Client: A phenylalanine sits where a helix meets a loop in my target, a bacterial nucleoside 2-deoxyribosyltransferase. I want to fit a 94-residue minibinder against this protein.

The target sequence is: MYFQIIMPVGSNPDAVRKQAMIQGITEFTAIKPHFPRYATEDPVFNLQATLQNLKGASFVLADLSLERPSCYYELGLAEALGKPVYLIAEESTDIHQTASRRLVRFYRGDEEFKNLITKILAEGVGSWENS

The starting binder is: SKARKRLLIEEAKAAVKKILSSDHPNLDEEVKANLIRVNAKQLFIKLGFPAPKNGDVIFDFDEDGEIKSATYIKDPSLPPSTDVTVDLRKIASQ

Predicted structure:
Amino acid sequence: MYFQIIMPVGSNPDAVRKQAMIQGITEFTAIKPHFPRYATEDPVFNLQATLQNLKGASFVLADLSLERPSCYYELGLAEALGKPVYLIAEESTDIHQTASRRLVRFYRGDEEFKNLITKILAEGVGSWENS
Amino acid sequence: SKARKRLLIEEAKAAVKKILSSDHPNLDEEVKANLIRVNAKQLFIKLGFPAPKNGDVIFDFDEDGEIKSATYIKDPSLPPSTDVTVDLRKIASQ
Repeated sequence: MYFQIIMPVGSNPDAVRKQAMIQGITEFTAIKPHFPRYATEDPVFNLQATLQNLKGASFVLADLSLERPSCYYELGLAEALGKPVYLIAEESTDIHQTASRRLVRFYRGDEEFKNLITKILAEGVGSWENS
Repeated sequence: SKARKRLLIEEAKAAVKKILSSDHPNLDEEVKANLIRVNAKQLFIKLGFPAPKNGDVIFDFDEDGEIKSATYIKDPSLPPSTDVTVDLRKIASQ
């Protein structure tokens, strides 16, 4: 059982730290994160692999910080597949058009990030819409 | 099966003890509290009880600090009579 993470990884100084915080938190849960790959590891976007990862996920967590077009594209795929989506962003991030944008939860700094992740984990593991 | 349910309960107890005793830098007190709630909800689902989709599940502890029950709280603003409590010691002893 895993949840799919959509987040900025390339040219993002916070990527490693945010992934480490999620990994440390999920050491204590049965559900595990599936992180996006860095562009240098696979420079060509693989639509089929992306769709398979989204289809197999219990839910999707999307961090819309840095307003990346690639993150919005993958979010659109998740929404089209009918996946439960949970949207977060750094405070003051402009949120662009998406079906779920009114549901974005903002965080300020690492402590709010960690607390928000654990709240979303509690919500996501109980989603009966996917059972 | 009764044996599977006992194993699931013992695994949850061990996870909660590990969380409470952890000094991991990513686990402050609020994170720990939330993780304990995640584990309670996961146990509730694994035991086959009705969905806690829009509610929370908490563990209830005895005087020795051991888990005795799990309580589903749909809405904390509602009377406690709307809560559902499952006695985990009875399940584990059967």

Consultant: Every structure and outcome I describe is a computed prediction, not a measurement. The starting binder has no reliable placement on the target. It serves as the working design until a mutant improves on it.

Client: What happens with L35F in the binder's second helix and K53L in a loop?

Consultant: Predicted binding is weaker. The edits add aromatic bulk and remove a charge, but the binder's position stays uncertain, so no contact explains the result.

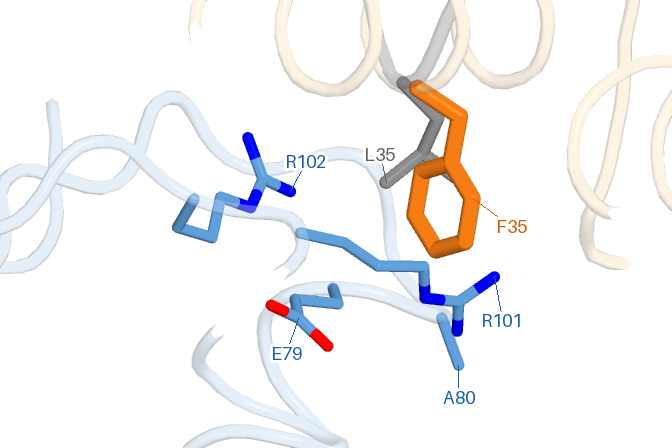
L35F near target E79, A80, R101 and R102, with the old binder overlaid on the new pose; old side chains are gray, new ones orange and target residues blue. Here and below, any dashes link polar atoms that lie close in one sampled model; the discussion ignores those that don't recur across predictions.

Client: And I19N in the first helix, with I45V in the second?

Consultant: The modelled interface deteriorates. One isoleucine turns polar and the other shrinks, giving up hydrophobic surface without settling the binder anywhere.

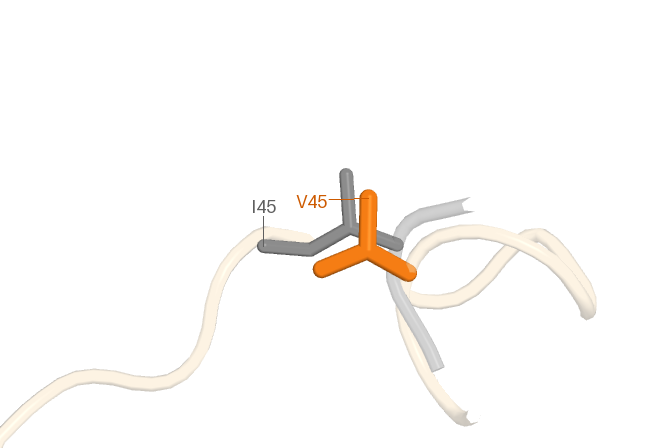
I45V, with the old binder overlaid on the new pose and no target residue near enough to draw.

Client: What about E30L and N39R, both in the second helix?

Consultant: That is a predicted loss. Removing an acid and adding arginine makes the helix more positive, but no trustworthy contacts emerge.

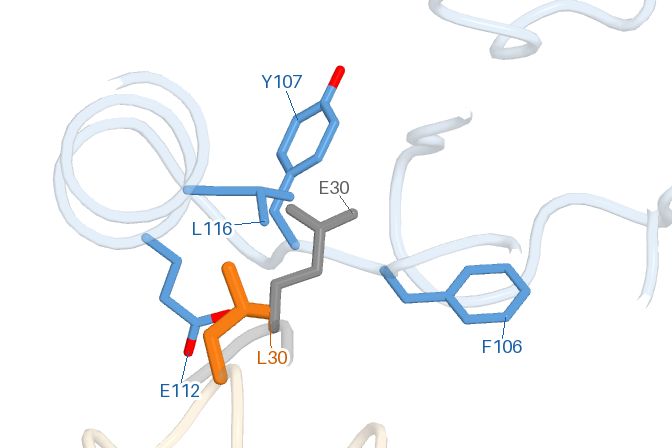
E30L near target F106, Y107, E112 and L116, with the old binder overlaid on the new pose.

Client: Suppose E30K and L35F join the loop edit F49Q.

Consultant: Predicted affinity falls. A charge is reversed, and an aromatic ring is added to the helix and removed from the loop. The placement remains unresolved.

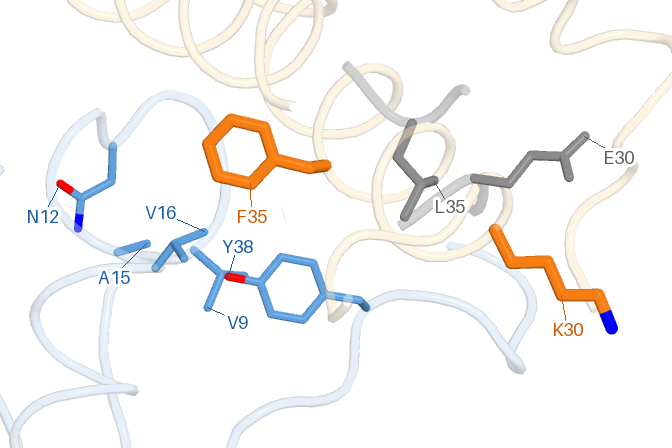
L35F and E30K near target V9, N12, V16 and Y38, with the old binder overlaid on the new pose.

Client: How does E30L fare with S22A, in the loop between those helices?

Consultant: The pair is computed to be unfavorable. Both edits remove polar groups, and neither has an identifiable partner on the target.

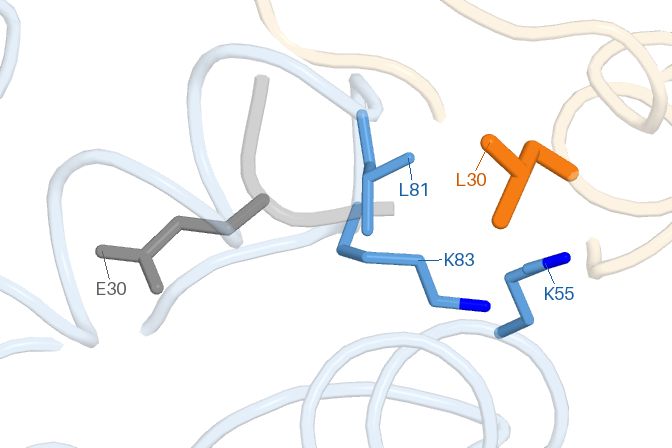
E30L near target K55, L81 and K83, with the old binder overlaid on the new pose.

Client: What do N34Q and L35D in the second helix do with A51P in a loop?

Consultant: They give weaker predicted binding. An amide lengthens, a leucine becomes an acid and proline restricts the backbone, but the docking is too uncertain to assign a cause.

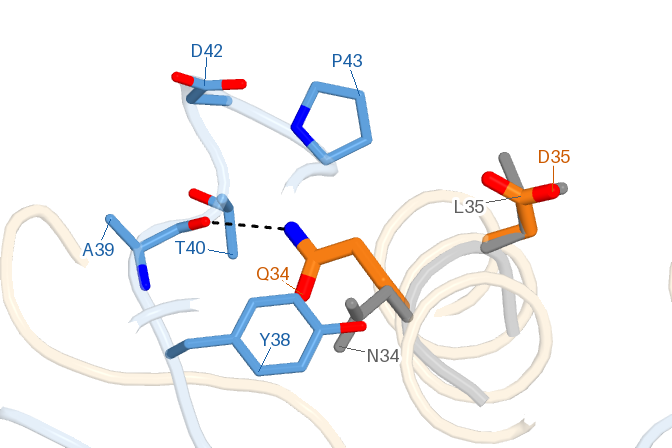
N34Q and L35D near target Y38, T40, D42 and P43, with the old binder overlaid on the new pose.

Client: Staying in the second helix, what of N34H and K41R?

Consultant: Here the modelled interface deteriorates. Both side chains remain able to form hydrogen bonds, though no dependable partner appears.

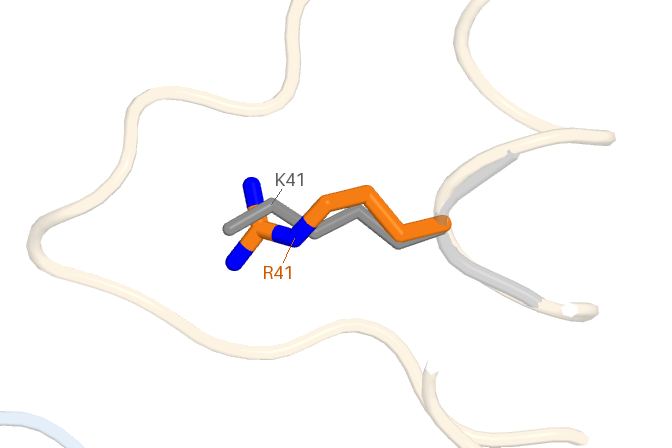
K41R, with the old binder overlaid on the new pose and no target residue within drawing range.

Client: And E30A with L35Q?

Consultant: Predicted affinity drops. The helix loses a charge at one position and turns polar at the other, with its location still in doubt.

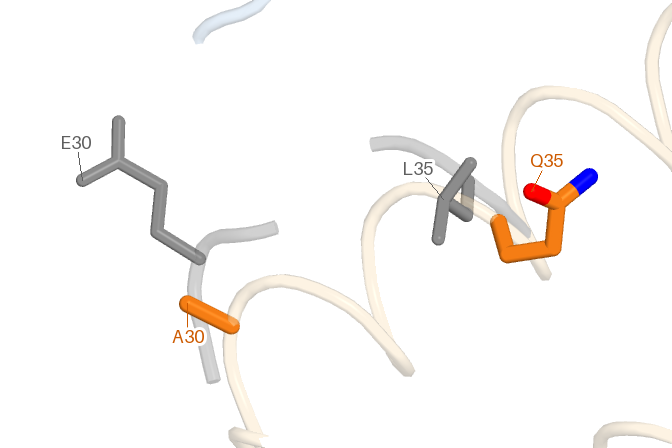
L35Q and E30A, with the old binder overlaid on the new pose and no target residue close enough to show.

Client: How about V31H and K41V on that helix?

Consultant: They bring a predicted loss. A polar ring replaces a small hydrophobe, and a short branched side chain replaces lysine. There are no reliable contacts to compare.

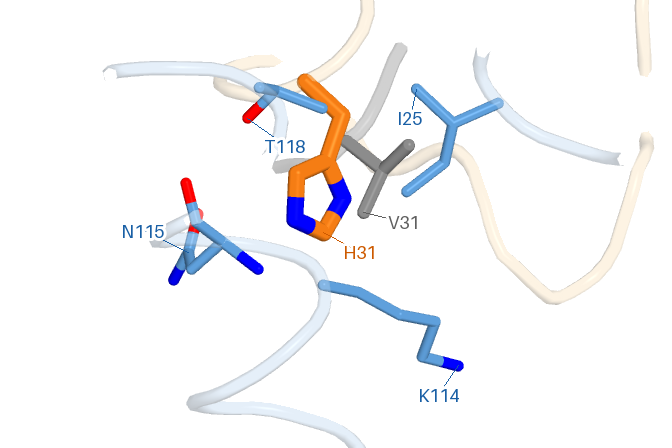
V31H near target I25, K114, N115 and T118.

Client: What if S22I accompanies E30D and L35M?

Consultant: This mutant is computed to be unfavorable. The loop becomes more hydrophobic while the helix keeps similar chemistry, and the binder finds no definite site.

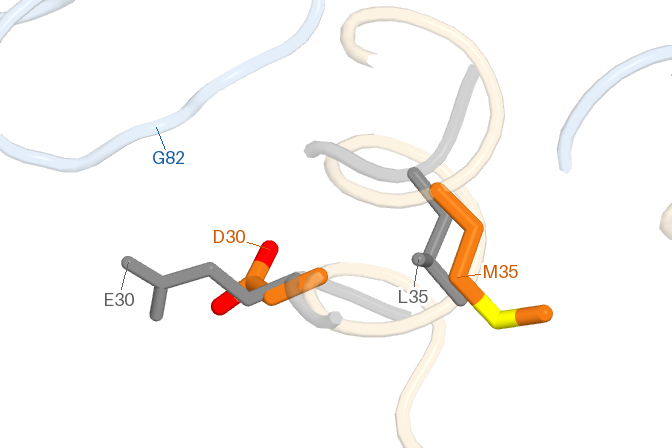
L35M and E30D near target G82, with the old binder overlaid on the new pose.

Client: What comes of K41L with the loop edit P52T?

Consultant: Predicted binding weakens. The helix loses a positive charge and the loop loses proline's constraint, but the uncertain placement leaves the cause open.

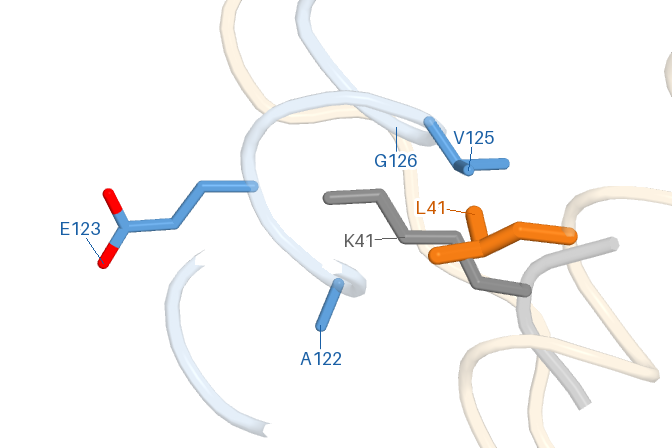
K41L near target A122, E123, V125 and G126.

Client: And K18V in the first helix, alongside E30L?

Consultant: The modelled interface deteriorates. Trading both charges for hydrophobes produces no convincing fit.

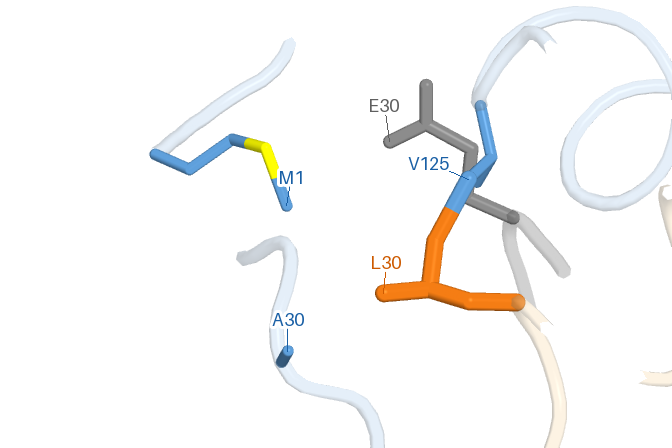
E30L near target M1, A30 and V125, with the old binder overlaid on the new pose.

Client: What does L35Q do with K53L?

Consultant: Predicted affinity falls. The helix gives up a leucine and the loop acquires one, without any firm contacts to interpret.

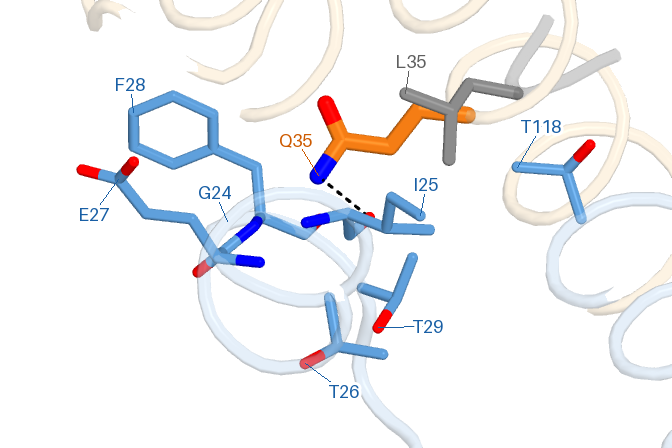
L35Q near target G24, I25, E27, F28 and T118.

Client: What about N26D in the connecting loop, with N34F?

Consultant: It is a predicted loss. Neither the new acid nor the new ring has a dependable partner, so the starting sequence remains the working design.

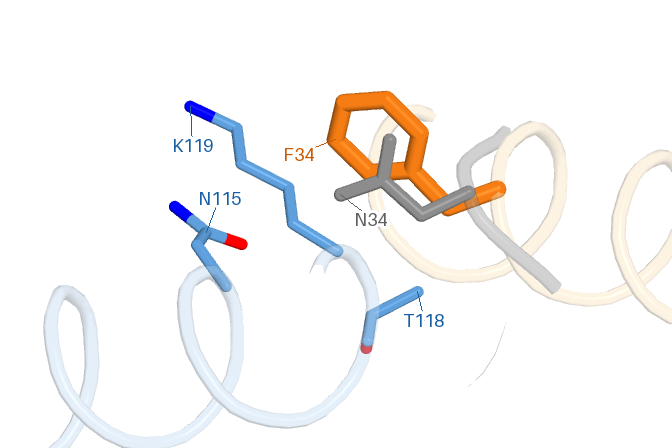
N34F near target N115, T118 and K119.

Client: How do A15R in the first helix and H24K in the connecting loop fare?

Consultant: The modelled interface improves, and the binder now has a credible placement. Binder R15 lies against target T29 and A30, which an alanine might be too short to reach. Binder K24 forms a salt bridge with target E27 and rests on F28, the phenylalanine you mention. Lysine plausibly suits this spot because it carries a steadier positive charge than histidine, on a stem that can lie against a ring. The edits come together, so neither earns sole credit. Both enter the working design.

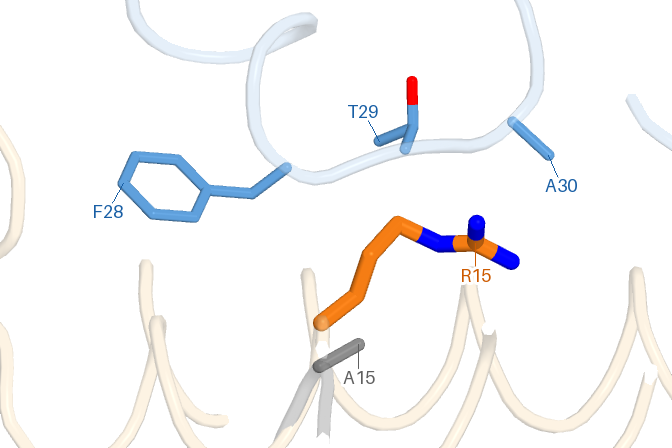
A15R beside target F28, T29 and A30.

Client: From there, what about E10L in the first helix and Q42E in the second?

Consultant: Predicted affinity rises. Binder position 10 has no consistent target contact before or after. Binder Q42 touches target A30 and V125 and hydrogen-bonds to the A30 backbone. E42 keeps all that, adds contact with target T29 and also hydrogen-bonds to the I31 backbone. A carboxylate is well suited to accepting bonds from a loop's backbone NH groups, which may explain the gain, although L10 could contribute indirectly. Both edits carry forward.

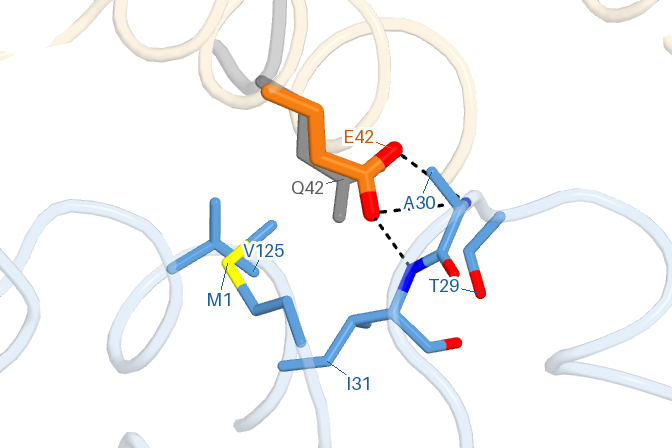
Q42E beside target M1, T29, A30, I31 and V125.

Client: What happens with N39S and K41L?

Consultant: Predicted binding is weaker. Binder N39 hydrogen-bonds to the backbone of target F28, whereas the shorter serine only grazes that residue. Binder K41 bonds to the backbone of target A122 and lies against V125. Leucine has no side-chain donor and simply touches A122. Binder S22 gains contact with F28, but the lost hydrogen bonds probably matter more. The working design keeps N39 and K41.

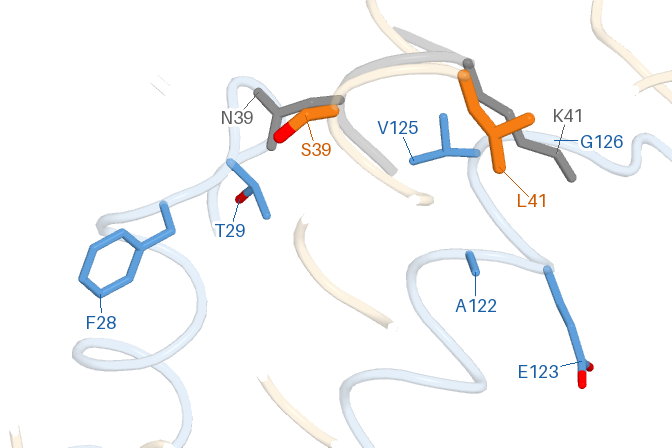
K41L and N39S beside target F28, T29, A122, E123, V125 and G126.

Client: And K24L with N39V?

Consultant: The combination is computed to be unfavorable. Binder L24 lies against target F28 but gives up the salt bridge to E27. Binder V39 only brushes F28 and cannot make asparagine's bond to its backbone. Binder R15 loses touch with target A30 while gaining contact with F28 and backbone hydrogen bonds to F28 and T29. That apparently fails to compensate, and the working design stands.

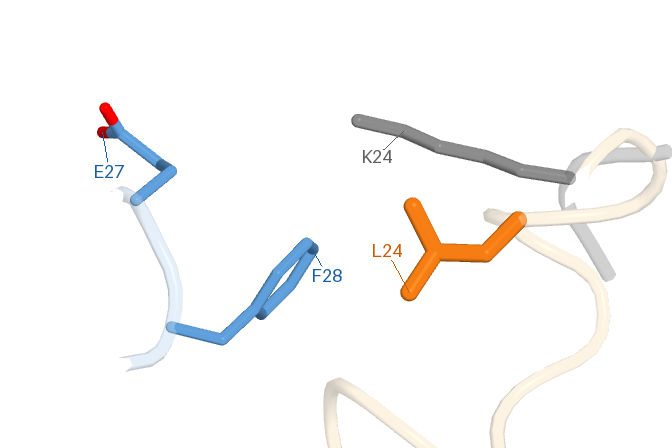
K24L beside target E27 and F28.

Client: What about K2A in the first helix, N26L in the connecting loop and K46R in the second helix?

Consultant: These give a predicted gain. Binder N26 only skims target K114, while L26 nestles against M21, G24, I25 and K114. Leucine likely suits this largely nonpolar patch, where target G24 leaves room for a side chain. Target K114 also gains a hydrogen bond to the binder's P25 backbone and a salt bridge with binder D28, and binder R15 gains contact with target F28.

Binder position 2 has no lasting target contact either way. Binder K46 just grazes target A30, and R46 just grazes A30 and M1. L26 is therefore the likeliest contributor, though it is not tested alone. All three edits are kept.

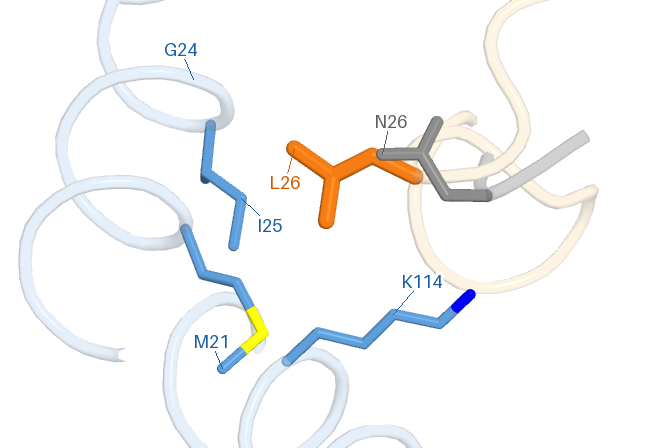
N26L beside target M21, G24, I25 and K114.

Client: Which design is best overall?

Consultant: The one carrying K2A, E10L, A15R, H24K, N26L, Q42E and K46R. Its predicted binding is far stronger than the start's, and its interface is modelled with confidence.

Its sequence is: SAARKRLLILEAKARVKKILSSDKPLLDEEVKANLIRVNAKELFIRLGFPAPKNGDVIFDFDEDGEIKSATYIKDPSLPPSTDVTVDLRKIASQ

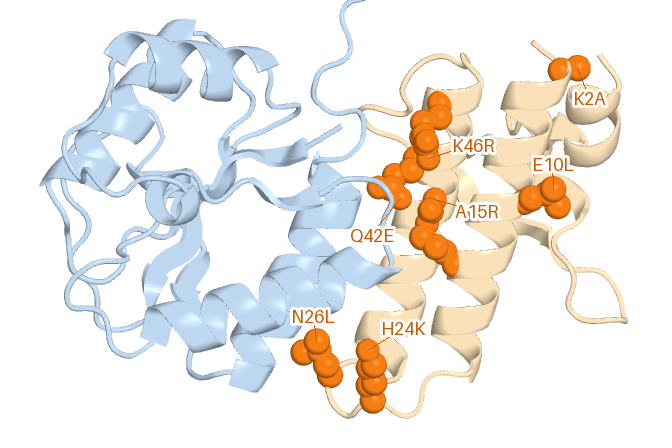
The whole final complex, with the target pale blue, the binder pale orange and side chains that differ from the start as orange spheres.

Client: So what does this target want from a binder?

Consultant: The predictions favor nonpolar surface around target F28, supplied by binder I19, L27 and L35 and the long side chains of R15 and K18. They also favor a hydrophobe at binder position 26, against target M21, G24 and I25. Binder V31 adds packing against target K114 and T118, V38 against T29, L121 and A122, and I45 against V125.

Around this, they favor complementary charges: binder K24 with target E27, binder D28 with target K114, and binder E30 with target K119. Binder D28 also sits near target E111, a possible repulsion that remains untested.

They favor polar side chains that reach the target's backbone as well: binder N39 to F28, K41 to A122 and V125, and E42 to A30 and I31. Binder N34 adds a hydrogen bond to target T118.

They argue against hydrophobic replacements at binder positions 24 and 41, and against serine or valine at 39. Those edits come in combinations, so their individual costs are uncertain, but each gives up a modelled salt bridge or hydrogen bond.